An antibody against this site on an actinomycete RNA polymerase sigma-70 factor (sigma-E family) faced a mixed chemical problem. Aromatic and aliphatic side chains, which favor burial, lay among charged groups and loop backbone, which need polar partners to replace any water they lose. The structures and binding changes described here all came from computation, and none was measured.

Target sequence: MTLNWDSEFTQLYDRCNESMRFTAFLMCGNWHEAEDVLQSAFLKLYLAGPKLTDHSGIEGYLQQILVRTFIAERRRVRWRREKLTDALPDSLFVAPGAEDGLVVWEALSSMPARQRAVLVLRYWNDLSVEDVATALGCSTGTVKSQSSKGLQTLRHKLGPEFDPSRLGT

Starting Fv: VH: QVQLVQSGAEVKKPGASVKVSCKASGYIFTSYYIHWVRQAPGQGLEWMGRINPSNGNTKYAPRLQDRVTMTRDTSTSTVYMELSSLRSEDTAVYYCARVPKQNSSRDEVWGQGTTVTVSS VL: DVVMTQSPLSLPVTLGQPASISCKSSQSLLMFPFFPALNWFQQRPGQSPRRLIYKASNRDSGVPDRFSGSGSGTDFTLKISRVEAEDVGVYYCMQSVQIPFTFGQGTRLEIK

Predicted starting complex, target first:
């Protein structure tokens, strides 16, 4: 079904914004920055959409825009900063069993931004090493090394039996 | 409109292999995971694994990992599940299911099931 | 592996009456880091399974509002406010927090 771009974009936003906002939050570590990155990514997609000849991969394209937008923001702040923020999300609530999520969140929040982005894209979004390399503008070797370092950090904080599948399906 | 159509029933002997197909239609094939779940007669459900049709990435249940292979053909929008070294306990109905990526609210869709009988 | 335990395993119910099914996991189902990865499925006689509930409490489209899910951590409940004849079947909970994904044993719902 082909709709005009404004209608198609609205339907895409309704379908994707919650998932993409969550992805941005995992990368940024706070809701303010996550919302800024998300809004910028959707704007970039909106402006690019009329120029695209094929919209069949548009959700994947949006995901690439989101990640590249995040990385560009970190380049303005410089990658040498090790932490973004240690603030917990306002929407996170304490419930039976919530304690494991807080530990994983703290581990991700303490990582260098590139390591965190690699883990999110590899395991939460199930991108291949090659796709992550493309999205981040780096080598596949860098993706593998950043993934290994990030998983090591998680195992250190959560125990040697930590299963990476808990980062996503 | 959205459909997953599986290949027909199979009867196999112990030690053989089976390859079940799952043809998708009515949606963007690469936008969803395909999971495989089986159900032995009178028993509950067992998750076997899943494949990401966009890149071919697979995740398998550890106890089946050495015997199961999942592949896809994007030109025909078809996923395949192959289970080797069949045993009588592999007798089951095998289902494919389209499952949303990234916990979206889009609906799951299941195939009709394929009965595989392993008997000597 | 995460063990999923349902109770009861057999649930005879009078038409129009409520039904409740419990599901307990051997460890927290909090999907990193913010939501329970607990799903409920219905399998009517002779049919493929159908997902009713995801993230413990969210109904799939087309699922009647008489179905509701609740719970967190390790304890979850599926409720049917008024059982109808079409609700006969087996109900499964499933965790999708870690591989392998695992199902409960099933609860057979029947009309008295």
């Amino acid at each position: 079904m082909t709709l005009n771009w404004d209608s198609e974009f609205t339907q895409l936003y309704d379908r994707c914004n919650e998932s993409m906002r969550f992805t941005a939050f995992l990368m940024c570590g706070n809701w303010h920055e996550a919302e800024d990155v998300l809004q910028s990514a959707f704007l970039k997609l909106y402006l690019a959409g009329p120029k695209l000849t094929d919209h069949s991969g548009i959700e994947g394209y949006l995901q690439q825009i989101l990640v590249r937008t995040f990385i560009a923001e970190r380049r303005r702040v410089r990658w040498r900063r090790e932490k973004l923020t240690d603030a917990l999300p306002d929407s996170l609530f304490v419930a039976p069993g919530a304690e494991d999520g807080l530990v994983v969140w703290e581990a991700l929040s303490s990582m260098p931004a590139r390591q965190r982005a690699v883990l999110v894209l590899r395991y939460w979004n199930d991108l291949s090493v090659e796709d992550v390399a493309t999205a981040l503008g780096c080598s596949t070797g860098t993706v593998k090394s950043q993934s290994s370092k990030g998983l090591q950090t998680l195992r250190h904080k959560l125990g040697p039996e930590f299963d990476p599948s808990r980062l996503g399906t | 409109q959205v459909q997953l159509v599986q290949s027909g029933a199979e009867v196999k002997k112990p030690g053989a292999s089976v390859k079940v197909s799952c043809k998708a239609s009515g949606y963007i094939f690469t936008s969803y995971y395909i999971h495989w779940v089986r159900q032995a007669p009178g028993q509950g459900l067992e998750w076997m694994g899943r494949i990401n049709p966009s890149n071919g990435n697979t995740k398998y249940a550890p106890r089946l990992q050495d015997r199961v292979t999942m592949t896809r053909d994007t030109s025909t929008s078809t996923v395949y599940m192959e289970l080797s070294s069949l045993r009588s306990e592999d007798t089951a109905v095998y289902y494919c299911a389209r499952v949303p990526k990234q916990n979206s609210s889009r609906d799951e869709v299941w195939g009709q099931g394929t009965t595989v009988t392993v008997s000597s | 592996d995460v063990v999923m335990t349902q109770s009861p395993l057999s649930l005879p119910v009078t038409l129009g009456q409520p039904a409740s099914i419990s599901c307990k996991s051997s460890q927290s189902l909090l999907m990193f880091p913010f939501f329970p990865a607990l799903n409920w499925f219905q399998q009517r006689p002779g049919q493929s399974p159908r997902r009713l509930i995801y993230k413990a409490s969210n109904r799939d489209s087309g699922v009647p509002d008489r179905f509701s899910g609740s719970g967190s951590g390790t304890d979850f409940t599926l409720k049917i406010s008024r059982v109808e004849a079409e609700d006969v079947g087996v109900y499964y909970c499933m965790q999708s927090v870690q591989i392998p994904f695992t199902f409960g044993q099933g609860t057979r719902l029947e009309i008295k």

HC and LC mark the antibody's heavy and light chain residues, and unprefixed residues belong to the target. Numbering is sequential along each chain, with no antibody scheme applied. Each round was built on the current lead, initially the starting Fv.

## Round 1: HC S104L/LC L30F

HC S104 in CDR-H3 had no stable contact, while LC L30 in CDR-L1 rested against G97 and hydrogen-bonded to R166 through its backbone. From what the model said, HC S104L/LC L30F likely enhanced binding, and this variant became the current lead.

HC L104 settled against S19 and W124, and LC F30 against A98 and G101, without the R166 bond. Both larger side chains plausibly buried more nonpolar surface, though neither could be credited alone.

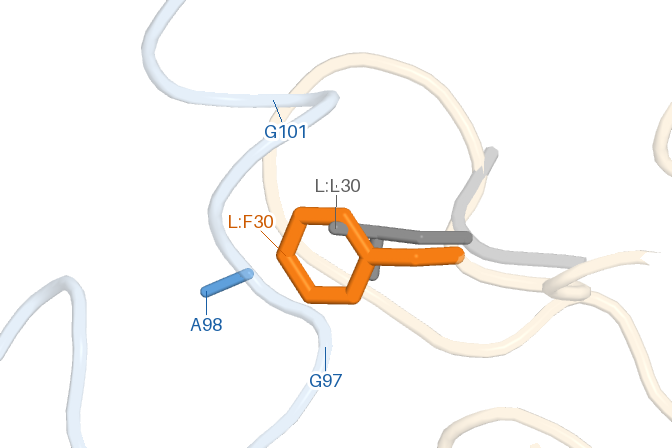
LC L30F near G97, A98 and G101, with the old side chain gray, the new one orange and target residues blue. These views use one predicted model apiece and draw its polar contacts as dashes; a bond that most other predictions lack is treated as absent in the text.

## Round 2: HC Q102M

HC Q102 in CDR-H3 lay against W124 and hydrogen-bonded to its backbone. Under HC Q102M, predicted affinity moved sharply downward, and the substitution was dropped.

No reliable bound structure emerged. Methionine is about as long as glutamine but lacks its amide, so losing the hydrogen bond was the likely cost.

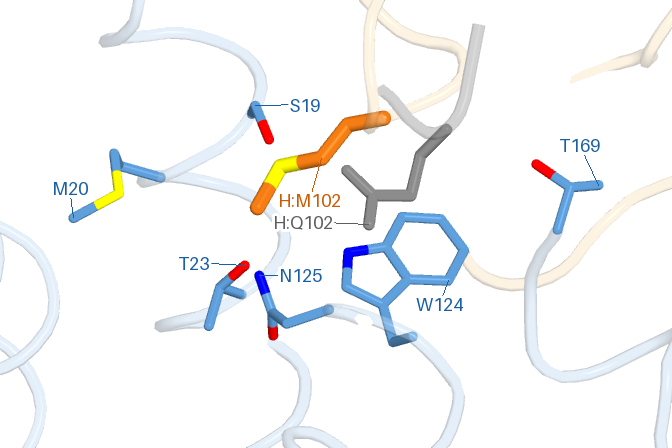
HC Q102M laid onto the lead's pose, near S19, W124 and N125.

## Round 3: HC S31I

HC S31 in CDR-H1 formed a hydrogen bond with E59. Against the current lead, HC S31I was predicted to leave binding about unchanged, so serine stayed.

The isoleucine touched L12 and R15. Elsewhere, HC K101 gained a salt bridge to E59 and HC N52 lost its bond to the D126 backbone, among other shifts. Gains and losses may have roughly cancelled.

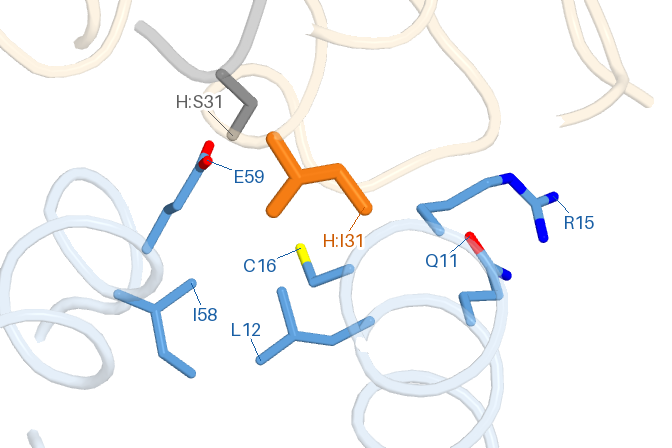
HC S31I with L12, R15 and E59.

## Round 4: HC N52H/LC I99L

HC N52 in CDR-H2 hydrogen-bonded to both the side chain and backbone of D126. LC I99 in CDR-L3 touched S165 and bonded to it through its own backbone. Per the model, HC N52H/LC I99L probably impaired recognition severely, and neither substitution was kept.

The complex was too uncertain to interpret. Histidine's bulkier ring may have spoiled the geometry at D126, but leucine's different branching could also have contributed.

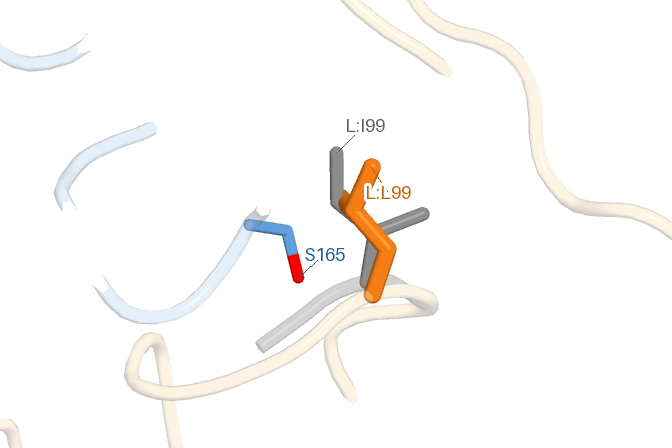
LC I99L laid onto the lead's pose, beside S165.

## Round 5: HC N55Y

HC N55, also in CDR-H2, hydrogen-bonded to the D126 backbone. The model indicated that HC N55Y likely diminished binding, so asparagine remained.

The tyrosine's contacts could not be assigned with confidence. Its hydroxyl sits much farther out than asparagine's amide, which probably made the same bond hard to form.

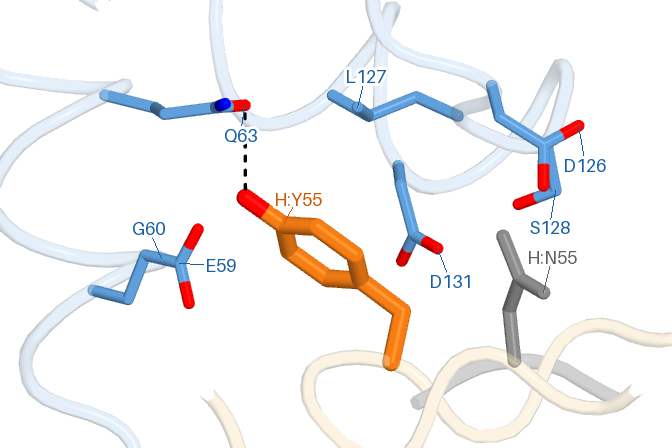
HC N55Y with D126, L127 and S128.

## Round 6: HC Q102L/LC Q98E

HC Q102 held W124 as before, while LC Q98 in CDR-L3 leaned on R166 and hydrogen-bonded to it. Under HC Q102L/LC Q98E, computed affinity fell steeply, and both glutamines were retained.

Glutamate might seem a natural partner for R166, but there was no trustworthy structure to show a salt bridge. Leucine, like methionine in round 2, removed the amide at HC 102. That could have been enough, leaving the effect of LC Q98E unknown.

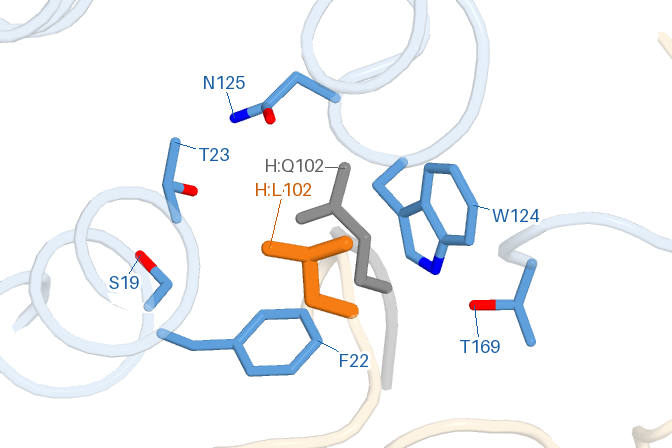
HC Q102L with S19, F22 and W124.

## Round 7: HC Y32P/LC F30L

HC Y32 in CDR-H1 only grazed R15, and LC F30 covered A98 and G101. Compared with the current lead, HC Y32P/LC F30L was predicted to give a far poorer binder and was set aside.

The model found no convincing placement. Proline restricts the backbone and may have distorted CDR-H1, while the return to leucine removed the ring added in round 1. Their effects could not be separated.

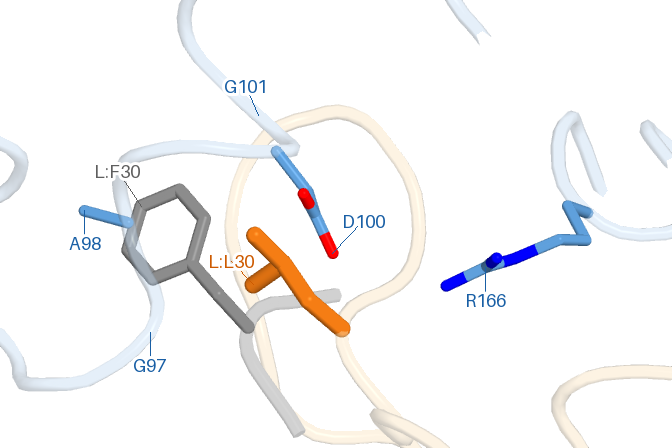
LC F30L with G97, A98, G101 and R166.

## Round 8: HC R50G/LC Y54R

HC R50 in CDR-H2 made a salt bridge with D126 and a hydrogen bond to the T169 backbone. Framework residue LC Y54 had no consistent target partner. According to the model, HC R50G/LC Y54R probably impaired recognition greatly, and the lead stood.

The binding mode was unresolved. Glycine could supply neither of the HC R50 interactions, a likely cause, although the new framework charge may also have mattered.

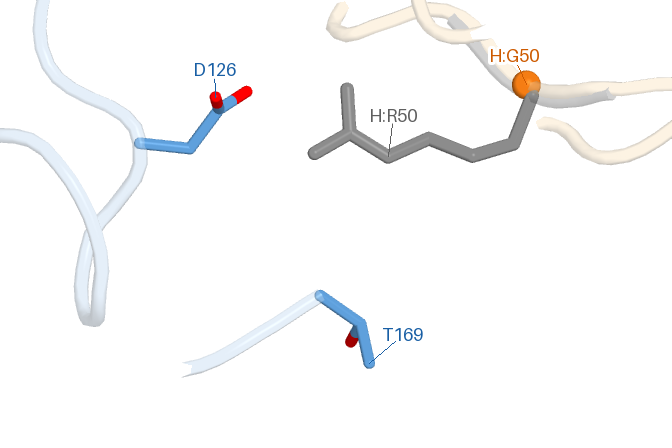
HC R50G laid onto the lead's pose, with D126 and T169.

## Round 9: HC R106G

HC R106 in CDR-H3 made no lasting contact with the target. From what the model said, HC R106G likely enhanced binding by a large margin, and it joined the current lead.

Glycine had no regular partner either. HC I28 gained contact with R15, while HC Y33 lost D126 and T169, and LC M31 lost G168. These shifts did not explain the gain. Possibly, removing a bulky charge or freeing the backbone let CDR-H3 sit more comfortably.

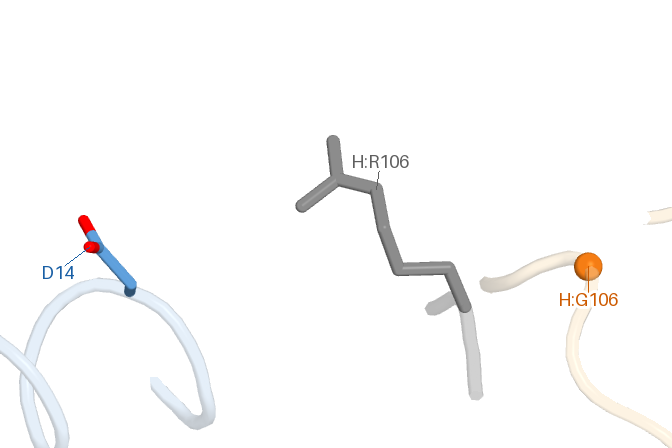
HC R106G with target residue D14.

## Round 10: HC N57V

HC N57 in CDR-H2 nestled against D126, hydrogen-bonding to its side chain and backbone. Under HC N57V, modelled affinity moved far downward, and valine was rejected.

No dependable pose was available. Valine's side chain cannot form hydrogen bonds, so it probably placed nonpolar surface beside a carboxylate with nothing to compensate.

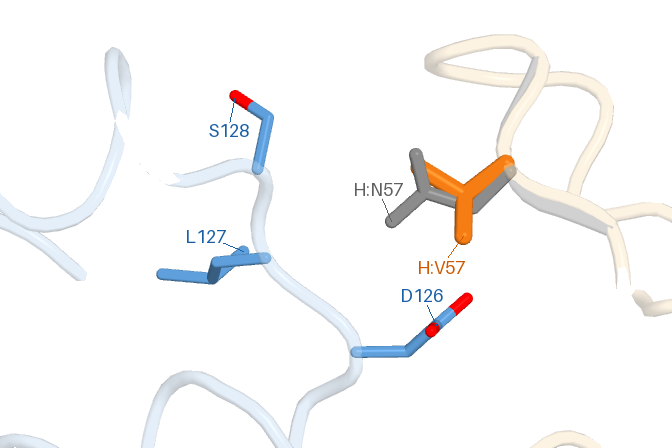
HC N57V laid onto the lead's pose, near D126, L127 and S128.

## Round 11: HC R50N

HC R50 still linked D126 and the T169 backbone. Against the current lead, HC R50N was predicted to leave a much poorer binder, so arginine stayed.

The new contacts were uncertain, but asparagine presumably lacked the reach and charge to serve both partners. Unlike round 8, this result isolated the position and suggested that polarity alone was insufficient.

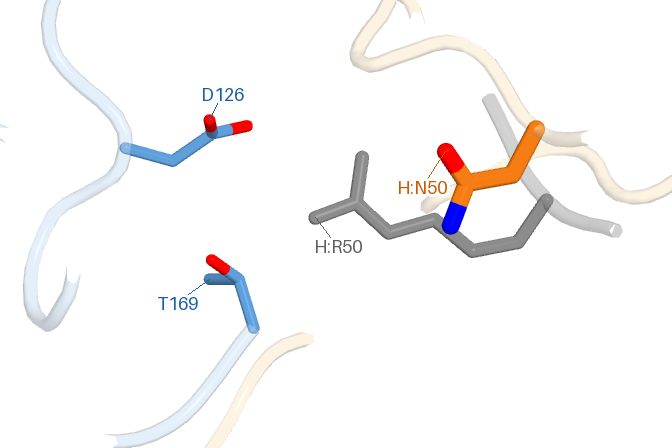
HC R50N with D126 and T169.

## Round 12: LC S28D

LC S28 in CDR-L1 hydrogen-bonded to R166 through its backbone. Per the model, LC S28D probably left recognition about as it was, and it was not carried forward.

Aspartate kept that bond, which needed no particular side chain, but sat near the similarly charged D100. Any repulsion was apparently small or offset.

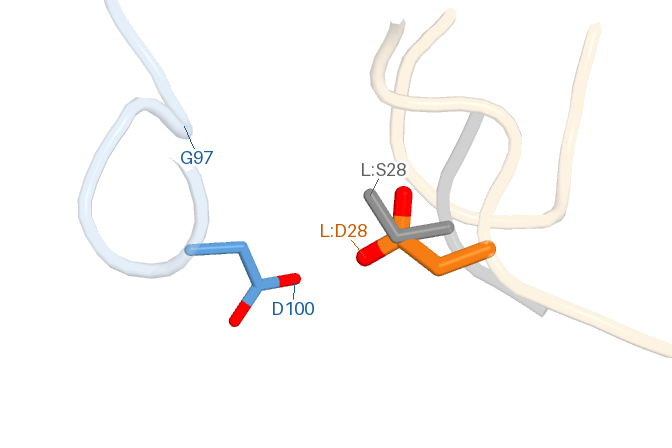
LC S28D with G97 and D100.

## Round 13: LC V97Y

LC V97 in CDR-L3 rested on R166. The model suggested that LC V97Y likely enhanced binding, and it entered the current lead.

Tyrosine only brushed R166 and T169. However, LC F30 gained contact with A95 and LC F35 with F22, while HC I28 lost R15, LC S28 lost R166 and LC Q98 lost D163. The benefit may have been indirect, through repositioning of the CDR-L1 aromatics.

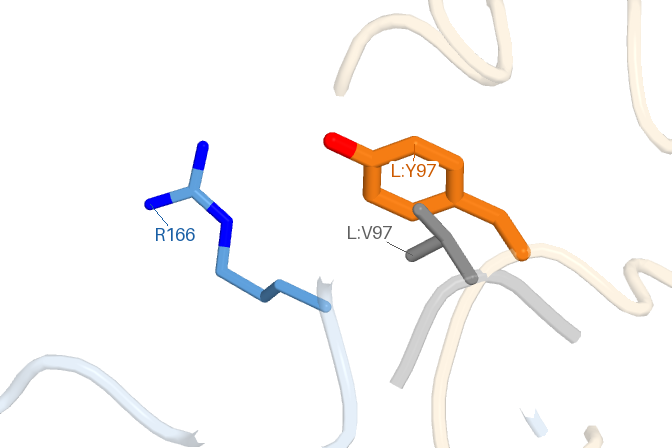
LC V97Y beside R166.

## Round 14: HC Y32W

HC Y32 in CDR-H1 now lay against R15. Under HC Y32W, predicted affinity hardly moved, and tyrosine was retained.

Tryptophan made no persistent contact. HC S105 gained hydrogen bonds to E18 while HC Q102 lost one to S19, perhaps an even trade. Losing the R15 contact therefore seemed unlikely to explain round 7 by itself.

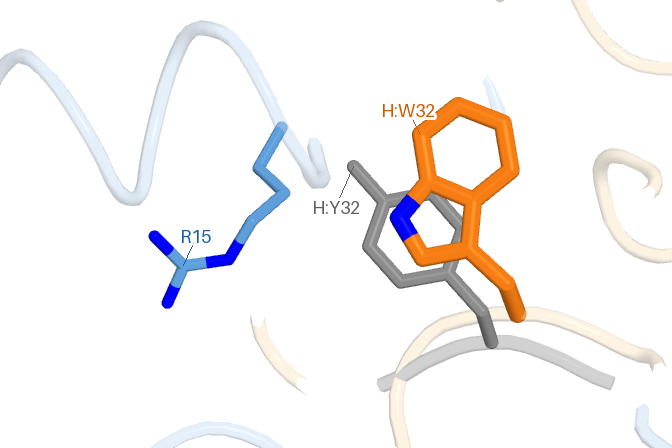
HC Y32W with R15.

## The final design and what the target favored

The best design came from round 13. It carried HC S104L/R106G and LC L30F/V97Y and was predicted to bind far better than the start.

Final Fv: VH: QVQLVQSGAEVKKPGASVKVSCKASGYIFTSYYIHWVRQAPGQGLEWMGRINPSNGNTKYAPRLQDRVTMTRDTSTSTVYMELSSLRSEDTAVYYCARVPKQNLSGDEVWGQGTTVTVSS VL: DVVMTQSPLSLPVTLGQPASISCKSSQSLFMFPFFPALNWFQQRPGQSPRRLIYKASNRDSGVPDRFSGSGSGTDFTLKISRVEAEDVGVYYCMQSYQIPFTFGQGTRLEIK

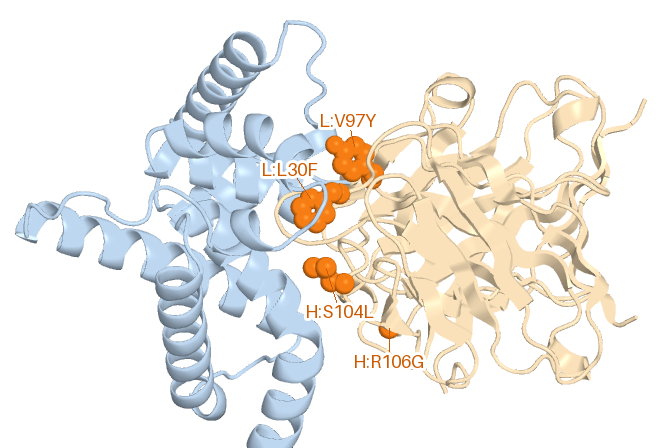
The final complex, with the target pale blue, the binder pale orange and side chains that differ from the start as orange spheres.

The predictions favored a precise polar grip on D126, with a long positive side chain at HC 50 and short amides at HC 55 and 57. HC N52 shared that network, though it was never changed alone. Glutamine was preferred at HC 102, where it bonded to S19 and the W124 backbone.

Hydrophobic contacts supplied much of the remainder of the confidently modelled final interface. The LC stretch of F30, M31, F32, P33, F34 and F35 covered target residues including F22, F25, A98, W105 and W124. HC L104 met S19 and F22, and LC F101 met T169, while LC K55 added a salt bridge to E18. Glycine at HC 106 and tyrosine at LC 97 were favored despite little direct contact.

The substitutions tried singly at HC 31, HC 32 and LC 28 made little predicted difference. What the predictions most clearly disfavored was shortening and neutralizing HC R50, or trading the amides at HC 55, 57 and 102 for aromatic or nonpolar side chains.